**Scientist:** This site on a response regulator transcription factor from uncultured Faecalibaculum sp. mixes exposed leucines with many acidic side chains and a few basic ones. How does a 94-residue minibinder cover the greasy parts while accommodating the charges beside them?

The target is: MRVLVIEDEETLARLIESRLKRENYEVAVALEGDAGLLEALRGIYDLIILDVMLPGTSGFDILSELKQRRIPSRVIMLTARGALEDKLHGLKAGADDYVTKPFHLEELAARVNVQLRQQGANGRTAGDLELADQSNLLVCRTTGKSIELSARELGVMEYLLSHPQQILSRDQILDRVWGLDSDVTANNLEAYLSFLRRKLHSIGSAAAIKAVRGLGYRLEIKDA

The starting binder is: MKLKVKIRKYGDFVVAAFEFKPKSFDNFESFKEAMKNEEARKKLLKELEEAKEIVEKEVQKEDPNLKVKLKAVMLVEKNGKYYARAYFLIVPKQ

Predicted structure:
């Protein structure tokens, strides 16, 4: 699970980062609103912690951009001193939760865990599919059949399993699984998706990886 | 030469992202100083101008009527080491 922290106060951002890393989250920190927005628009974060008060930029404006573009990340807003209007604005703008400053780091971590629990069991199960613990083995629970995944297939499948029924763009999948370090292209991704579709079929899963024209890919979970 | 310039569409933004190992900072404290302090920022800006030239040449291979503008710089940690990730907006030439 990946978390992005958009917070201009370095000491607070680092405390949040350190606390969440103890939960085994991958954490990125943006100390500025522009960097935070562009990073969040990559759509690879499962959750975003977003300060309302950023120099030159309102966190609500960032939230609005993310929701308008249907970025699938959950958003927890950090708000000032219990301002009621800020909390109501955040709910109207589509925040998933809010935390009033000052806050206890344990409370924030607990709210992060709640939000990410709603997305599924750490990207390991959805529908009739399960990634076996600490392995590259994909299991269909209804048939009992299993198949090994390559390292990149595992990364793609884990991302799809953590966001069942959600459309993930080609660029989101490339950035999440391969990052910015590799020369992997759209053609390479199509090959991996083709491999995964055949593996899903071979283990008798009712799940399907569907292309959604012009938008991306979705792991569809079907009731048998 | 293949450079690690990645062109992505993020919503309505068409950006080029470029990562490099900076000489001007090595942690959050020096990065924040480089973004705020004029002398430290001068060193970072020189490195970013070099990065801009690389990114712009790569973008112009696709369409010579394009240019790039630096939009944001982010600190990225990979394997305990810090890198700069620069985001450049891809825009038409005037």
């Amino acid at each position: 699970m990946r978390v992005l922290v958009i917070e201009d106060e370095e000491t607070l951002a680092r405390l949040i980062e350190s606390r969440l890393k103890r939960e085994n989250y991958e954490v990125a920190v943006a100390l500025e609103g522009d960097a935070g927005l562009l990073e969040a628009l990559r759509g690879i974060y499962d959750l975003i912690i977003l300060d309302v008060m950023l120099p030159g930029t309102s966190g609500f404006d960032i939230l609005s951009e993310l929701k308008q573009r249907r970025i699938p990340s959950r958003v927890i807003m950090l708000t000032a001193r219990g301002a009621l209007e800020d909390k109501l604005h955040g709910l109207k703008a589509g925040a998933d939760d809010y935390v009033t400053k000052p806050f206890h780091l344990e409370e924030l971590a607990a709210r992060v865990n709640v939000q990410l629990r709603q997305q599924g069991a750490n990207g390991r199960t959805a529908g009739d599919l399960e990634l076996a613990d600490q392995s590259n083995l994909l299991v269909c629970r209804t048939t009992g059949k299993s198949i090994e995944l390559s390292a990149r297939e595992l990364g793609v499948m884990e991302y799809l399993l953590s966001h069942p029924q959600q459309i993930l763009s080609r660029d989101q999948i490339l950035d999440r699984v391969w990052g910015l370090d590799s020369d992997v292209t759209a053609n390479n991704l199509e090959a991996y998706l083709s491999f995964l579709r055949r593996k899903l079929h071979s283990i008798g899963s009712a799940a399907a990886i569907k292309a959604v024209r012009g938008l991306g890919y979705r792991l569809e979970i079907k009731d048998a | 030469m293949k450079l690690k310039v990645k062109i992505r569409k993020y919503g309505d933004f068409v950006v080029a992202a470029f990562e490099f190992k900076p000489k001007s900072f090595d942690n959050f404290e020096s990065f924040k100083e480089a973004m705020k302090n004029e002398e430290a920022r001068k060193k970072l800006l020189k490195e970013l101008e070099e990065a801009k030239e690389i990114v712009e040449k790569e973008v112009q291979k696709e369409d010579p009527n394009l240019k790039v503008k630096l939009k944001a710089v982010m600190l990225v940690e990979k394997n305990g080491k810090y890198y700069a990730r620069a985001y450049f907006l891809i825009v038409p030439k005037q």

**Colleague:** It starts with its strands against the target's helices and loops. Binder F13 and Y87 cover target L38, while binder R8, K71, K78 and R85 pair with target D175, D34, D181 and E39, respectively. All structures and binding effects here are computed, with no experimental test.

**Scientist:** With that design as the current lead, what comes of K to E at position 6, E to M at position 29 and F to P at position 31?

**Colleague:** Predicted affinity falls sharply. Binder K6 originally lies against target L180 and hydrogen bonds to the S182 backbone, and the variant has no reliable placement. Glutamate may be repelled by that acidic loop, and proline may disturb the binder's first helix, but these effects cannot be separated.

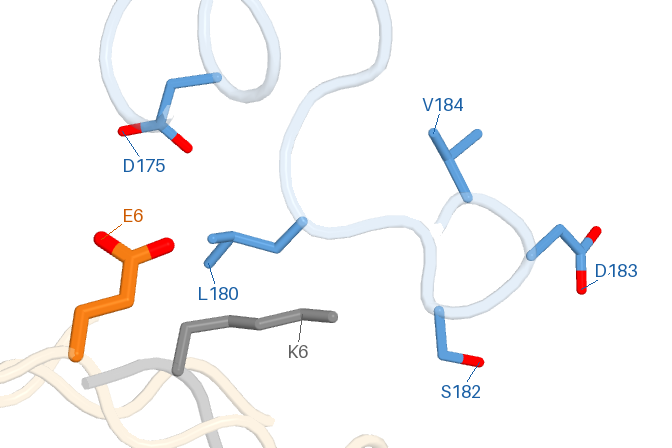
K to E at position 6 near target L180 and S182, with the old side chain gray, the new one orange and target residues blue. Each close-up shows one of several predicted models, with close polar atoms joined by dashes; a bond that most other predictions lack is treated as absent in the text.

**Scientist:** What about R to A at position 8 with K to N at position 78?

**Colleague:** This is a much poorer predicted binder. The edits remove salt bridges to target D175 and D181, and no convincing complex emerges. Lost charge pairing is a plausible cause, through either edit or both.

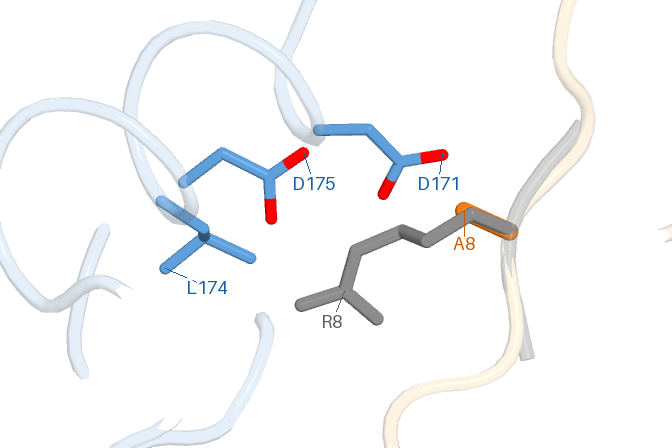
R to A at position 8, beside target D171, L174 and D175.

**Scientist:** And R to N at position 8, K to A at position 32 and K to Y at position 71?

**Colleague:** Together they are predicted to be very harmful. In the current lead, binder R8 pairs with target D175, and binder K71 with target D34. The new contacts are uncertain, but neutral replacements probably give up useful attraction to these acids.

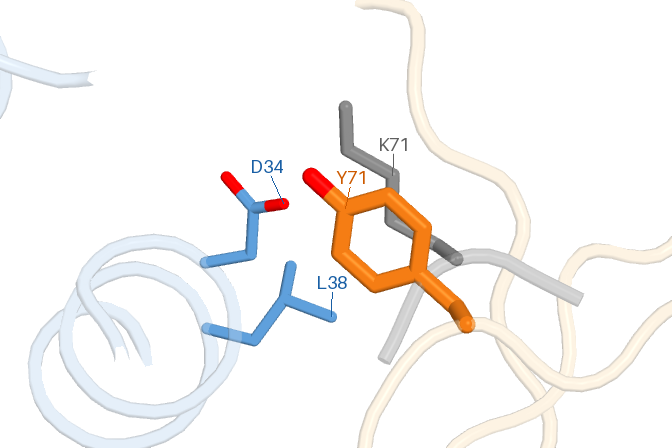
K to Y at position 71, beside target D34 and L38.

**Scientist:** How does E to M at position 29 fare with Y to L at position 87?

**Colleague:** Predicted affinity falls. Binder Y87, on the fourth strand, rests on target L38 and hydrogen bonds to E39. Leucine may fill that space less well than a ring, though the accompanying edit and the lack of a dependable pose leave this open.

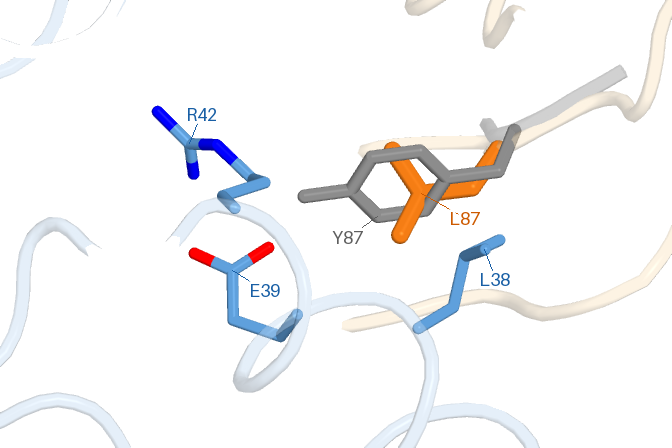
Y to L at position 87, with target L38, E39 and R42.

**Scientist:** Suppose the trial is M to L at position 74 with Y to F at position 87?

**Colleague:** The pair is predicted to be harmful. Binder M74, on the third strand, fits against target A30 and E39, where branched leucine might sit less easily than flexible methionine. Phenylalanine also gives up the hydrogen bond to target E39. With the variant's placement unresolved, neither edit can take the blame alone.

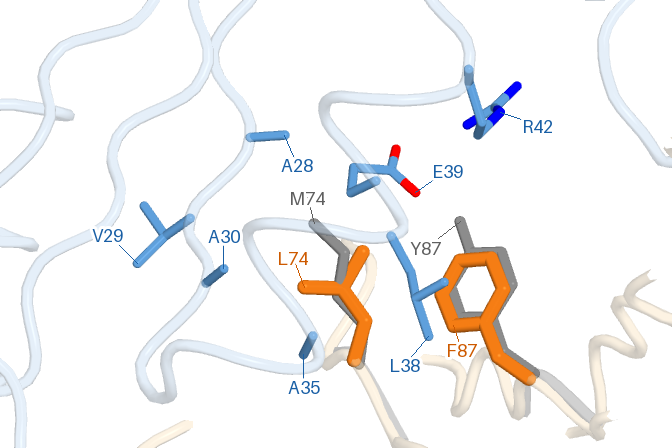
M to L at position 74 and Y to F at position 87, near target A30, L38 and E39.

**Scientist:** What follows from R to E at position 8 and G to K at position 11?

**Colleague:** The result is a poorer predicted binder. No trustworthy pose appears, but an acid replacing the arginine beside target D171 and D175 suggests repulsion. The new loop lysine could likewise be unwelcome near target R69, which the glycine only grazes.

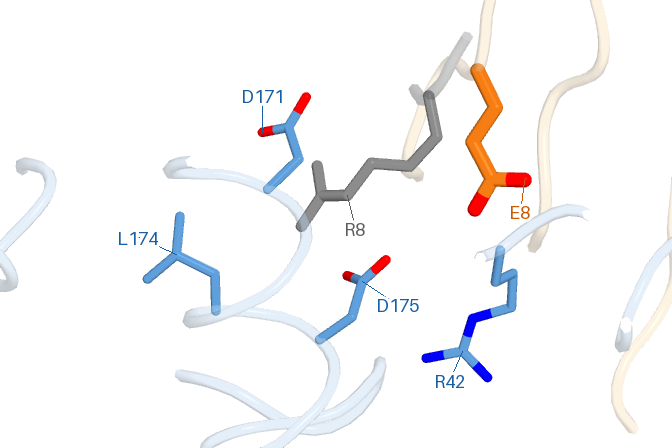
R to E at position 8, with target R42, D171 and D175.

**Scientist:** What about A to W at position 72 and E to H at position 77?

**Colleague:** Predicted affinity holds about level. Binder A72 contacts target D34 and A35, whereas tryptophan spreads over A35, L38 and E39 and hydrogen bonds to E39. However, binder positions 71, 77 and 85 lose their salt bridges. The gains and losses may cancel, and the edits are not kept.

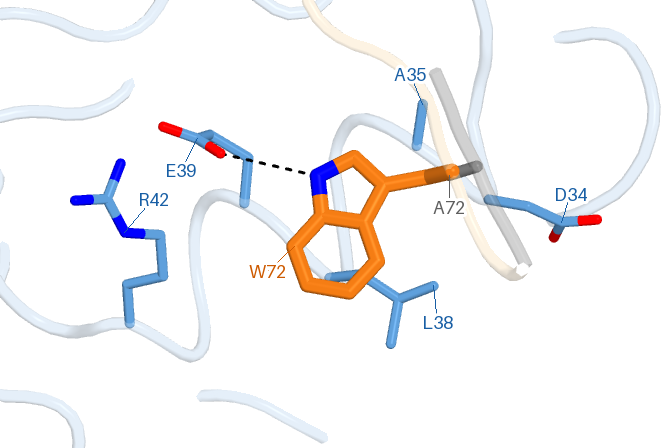
A to W at position 72, among target D34, A35, L38 and E39.

**Scientist:** And K to E at position 6, M to K at position 74 and E to D at position 77?

**Colleague:** Predicted affinity falls steeply. Lysine puts a charge where methionine nestles against target A30, aspartate may be too short to reach target K21, and glutamate faces the acidic target loop. These are inferences from the old contacts, since the new arrangement is unclear.

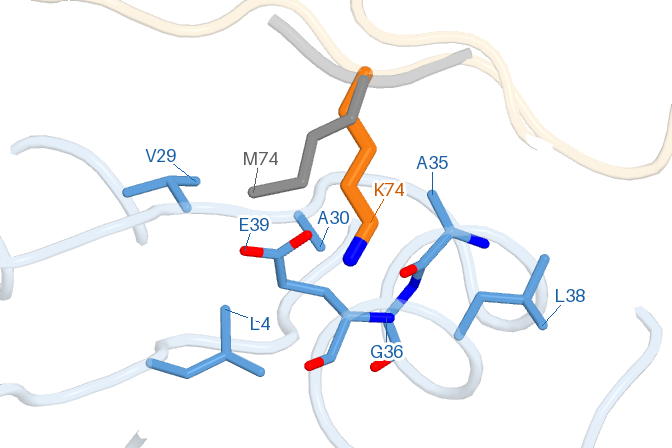
M to K at position 74, with the variant laid onto the earlier pose near target A30 and E39.

**Scientist:** What happens with E to T at position 29 and Y to F at position 87?

**Colleague:** Predicted affinity rises greatly, and this becomes the current lead. Binder E29 sits near the like-charged target E10, whereas threonine makes no lasting contact. Binder F87 loses the hydroxyl but lies against target A35, L38 and E39. Relieving repulsion while keeping the ring may help. Still, phenylalanine here and methionine at 29 both appear in earlier losses, so the combination seems to matter.

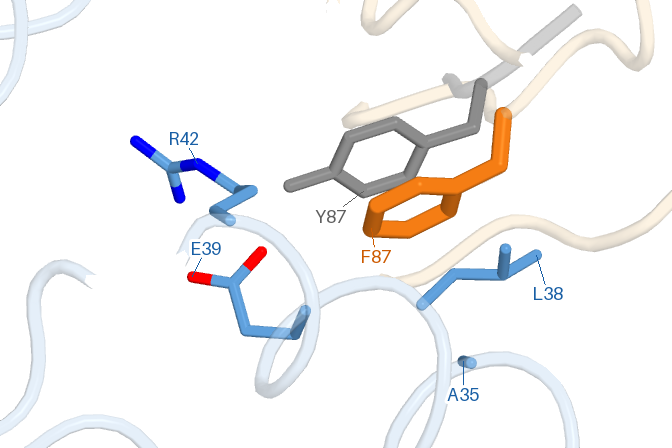
Y to F at position 87, with target A35, L38, E39 and R42.

**Scientist:** From there, what about K to H at position 32, E to H at position 33 and Y to F at position 83?

**Colleague:** That set is predicted to be harmful. Binder H32, in the first helix, gains a hydrogen bond to target E10, while the other new residues make no stable contact. The binder shifts, and its Y10 loses hydrogen bonds to target R42 and D175, which may offset the gain.

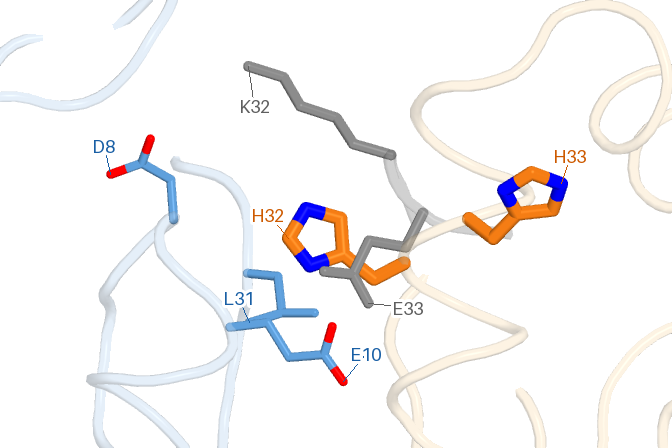
K to H at position 32 and E to H at position 33 near target D8, E10 and L31, with the old binder laid onto the new pose.

**Scientist:** How about P to A at position 22 with A to L at position 84?

**Colleague:** They are predicted to be harmless, but are not carried forward. Neither the loop position nor the strand position engages the target before or after, which fits the lack of change.

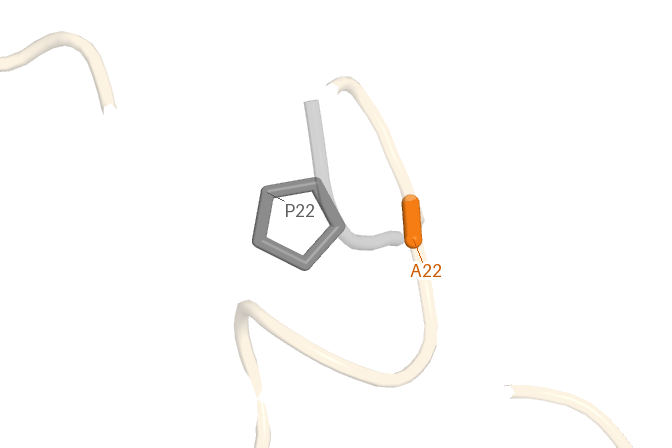
P to A at position 22, with no target residue close enough to draw.

**Scientist:** What of K to A at position 6, F to I at position 13 and V to H at position 73?

**Colleague:** This is a far poorer predicted binder. Alanine scarcely reaches target L180, and isoleucine gives up the ring's packing against target L38, L41 and R42. Binder H73 only brushes target A35, and the pose moves. Thinner packing or a polar residue at 73 could contribute, but no edit is isolated.

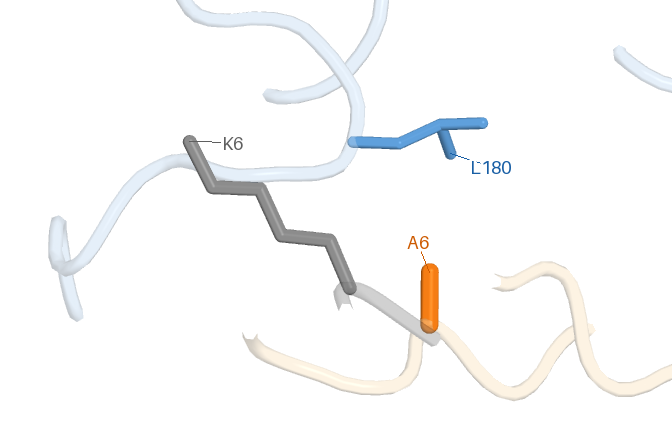
K to A at position 6 near target L180, with the old binder laid onto the new pose.

**Scientist:** And F to L at position 25, V to I at position 73 and L to T at position 75?

**Colleague:** Predicted affinity is essentially unchanged, and the current lead stays. Binder position 25 remains off the interface, while I73 and T75 only skim target A35 and V29, respectively. The old residues offer little contact either.

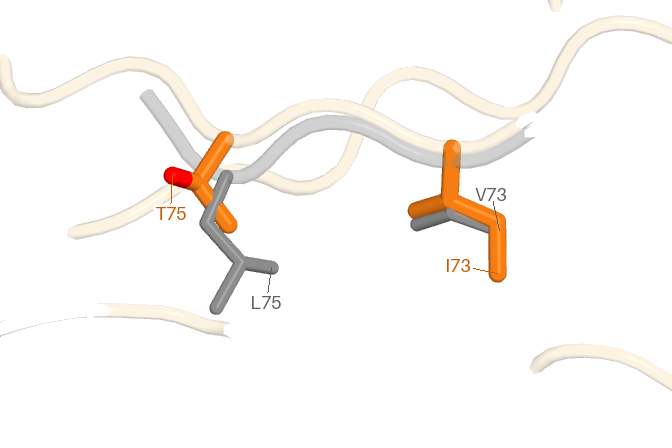
V to I at position 73 and L to T at position 75, with no target residue near enough to draw.

**Scientist:** What does I to L at position 7 do alongside K to E at position 46?

**Colleague:** Predicted affinity falls. Neither original residue has a persistent target contact. Binder L7 just reaches target D171, and binder E46, in the second helix, stays out of contact, so the contacts do not explain this result.

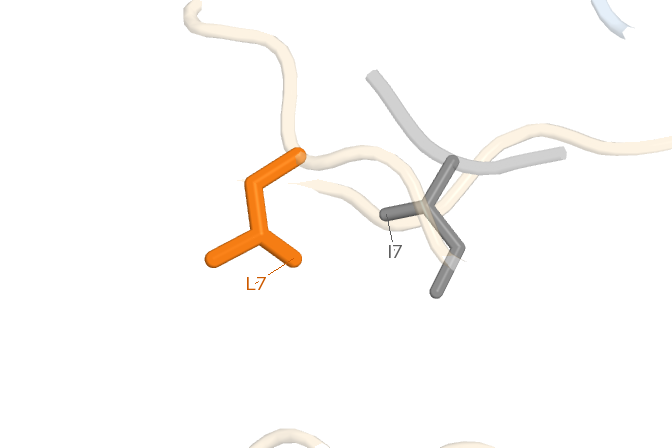
I to L at position 7, with the old binder laid onto the new pose and no target residue in drawing range.

**Scientist:** What about F to I at position 13, A to I at position 17 and V to I at position 73?

**Colleague:** This is a better predicted binder and becomes the current lead. On the second strand, binder I13 has only light contact with target L38 and L41, while position 17 trades target L180 for packing against R42. Binder I73 remains peripheral. As the pose shifts, binder K4 meets target D183, and binder Y10 exchanges its hydrogen bonds to target R42 and D175 for L41 packing and a backbone hydrogen bond to R69. The larger side chain at 17 may support this seating, though it is never tried alone.

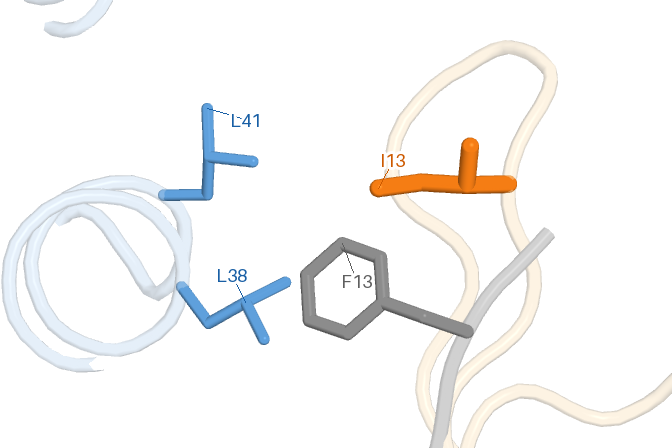
F to I at position 13 near target L38 and L41, with the old binder laid onto the new pose.

**Scientist:** On that design, what comes of K to A at position 6 with L to Y at position 89?

**Colleague:** The pair is predicted to be harmless, and is not kept. Alanine loses the hydrogen bond to target S182 and most contact with L180, while binder Y89 newly reaches target L38. That packing may compensate, or the lysine may simply contribute little.

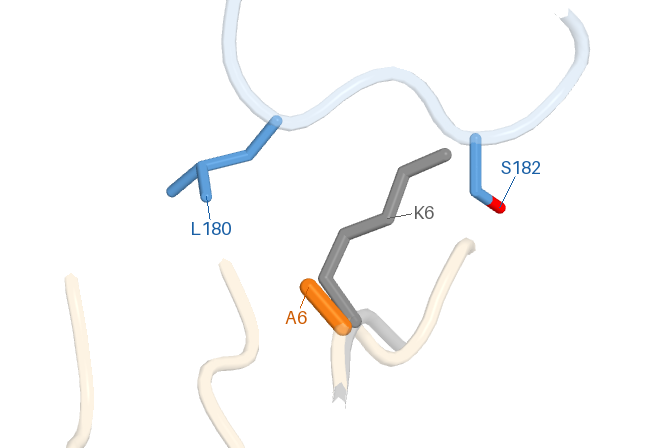
K to A at position 6, beside target L180 and S182.

**Scientist:** And K to A at position 6 with L to T at position 75?

**Colleague:** Predicted affinity again stays about level, leaving the current lead in place. The same lysine contacts go, and binder position 75 grazes target V29 either way. With no evident compensation, binder K6 looks dispensable in this design.

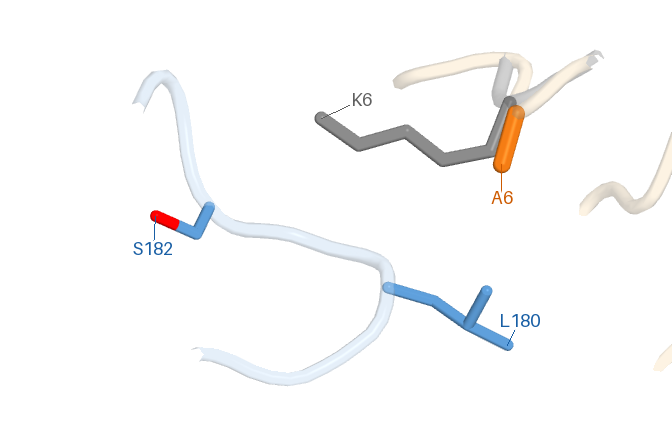
K to A at position 6, with target L180 and S182.

**Scientist:** How do E to R at position 19, I to M at position 73 and E to L at position 77 fare?

**Colleague:** They make a poorer predicted binder. Arginine turns a like-charge encounter with target D181 into a salt bridge, but gives up packing on L180. Leucine loses the bridge to target K21, and methionine makes only glancing contacts. Those losses may outweigh the new charge pair.

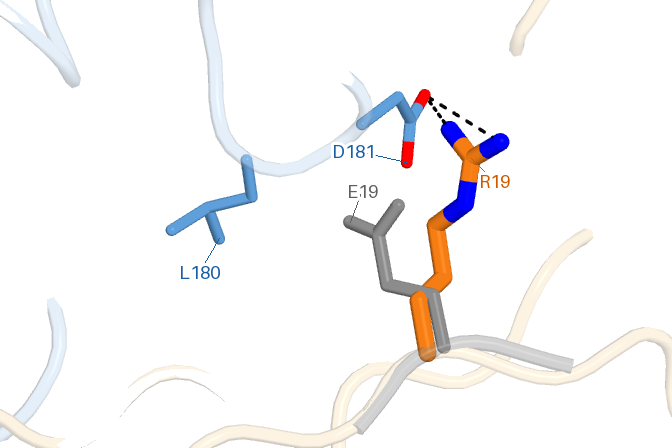
E to R at position 19, beside target L180 and D181.

**Scientist:** Which design is best overall?

**Colleague:** The current lead, a far better predicted binder than the start, with a confidently modelled interface. It carries E to T at position 29, Y to F at position 87, F to I at position 13, A to I at position 17 and V to I at position 73.

Its sequence is: MKLKVKIRKYGDIVVAIFEFKPKSFDNFTSFKEAMKNEEARKKLLKELEEAKEIVEKEVQKEDPNLKVKLKAIMLVEKNGKYYARAFFLIVPKQ

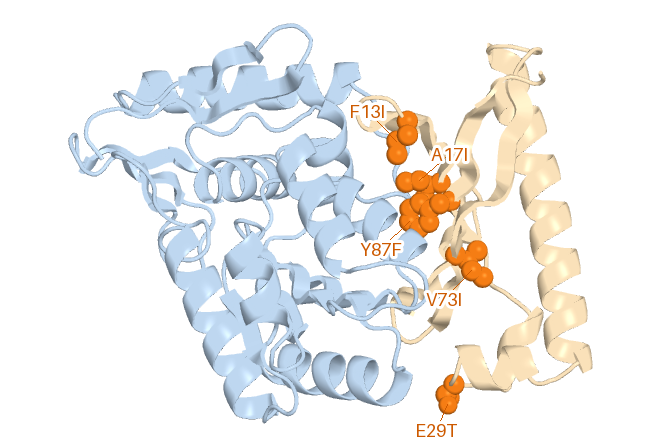
The whole final complex, with the target pale blue, the binder pale orange and side chains that differ from the start as orange spheres.

**Scientist:** So what does this target want from a binder?

**Colleague:** The predictions favor nonpolar packing surrounded by complementary charges. Aromatic binder residues F87 and Y10 cover target L38 and L41, flexible binder M74 meets target A30 and E39, and aliphatic binder I17 lies against target R42. Around them, basic binder residues face target acids: R8 at D171 and D175, K71 at D34, K78 at D181, R85 at E39, and K2 and K4 at D183. Acidic binder D12 and E77 answer target R69 and K21, and the favored design has neutral threonine at 29.

The predictions disfavor combinations that remove the binder's arginine at 8, put an acid at 6, replace methionine at 74 or lose the ring at 87. Because those edits come in groups, each caution is provisional, and an added hydrogen bond or salt bridge does not guarantee higher predicted affinity.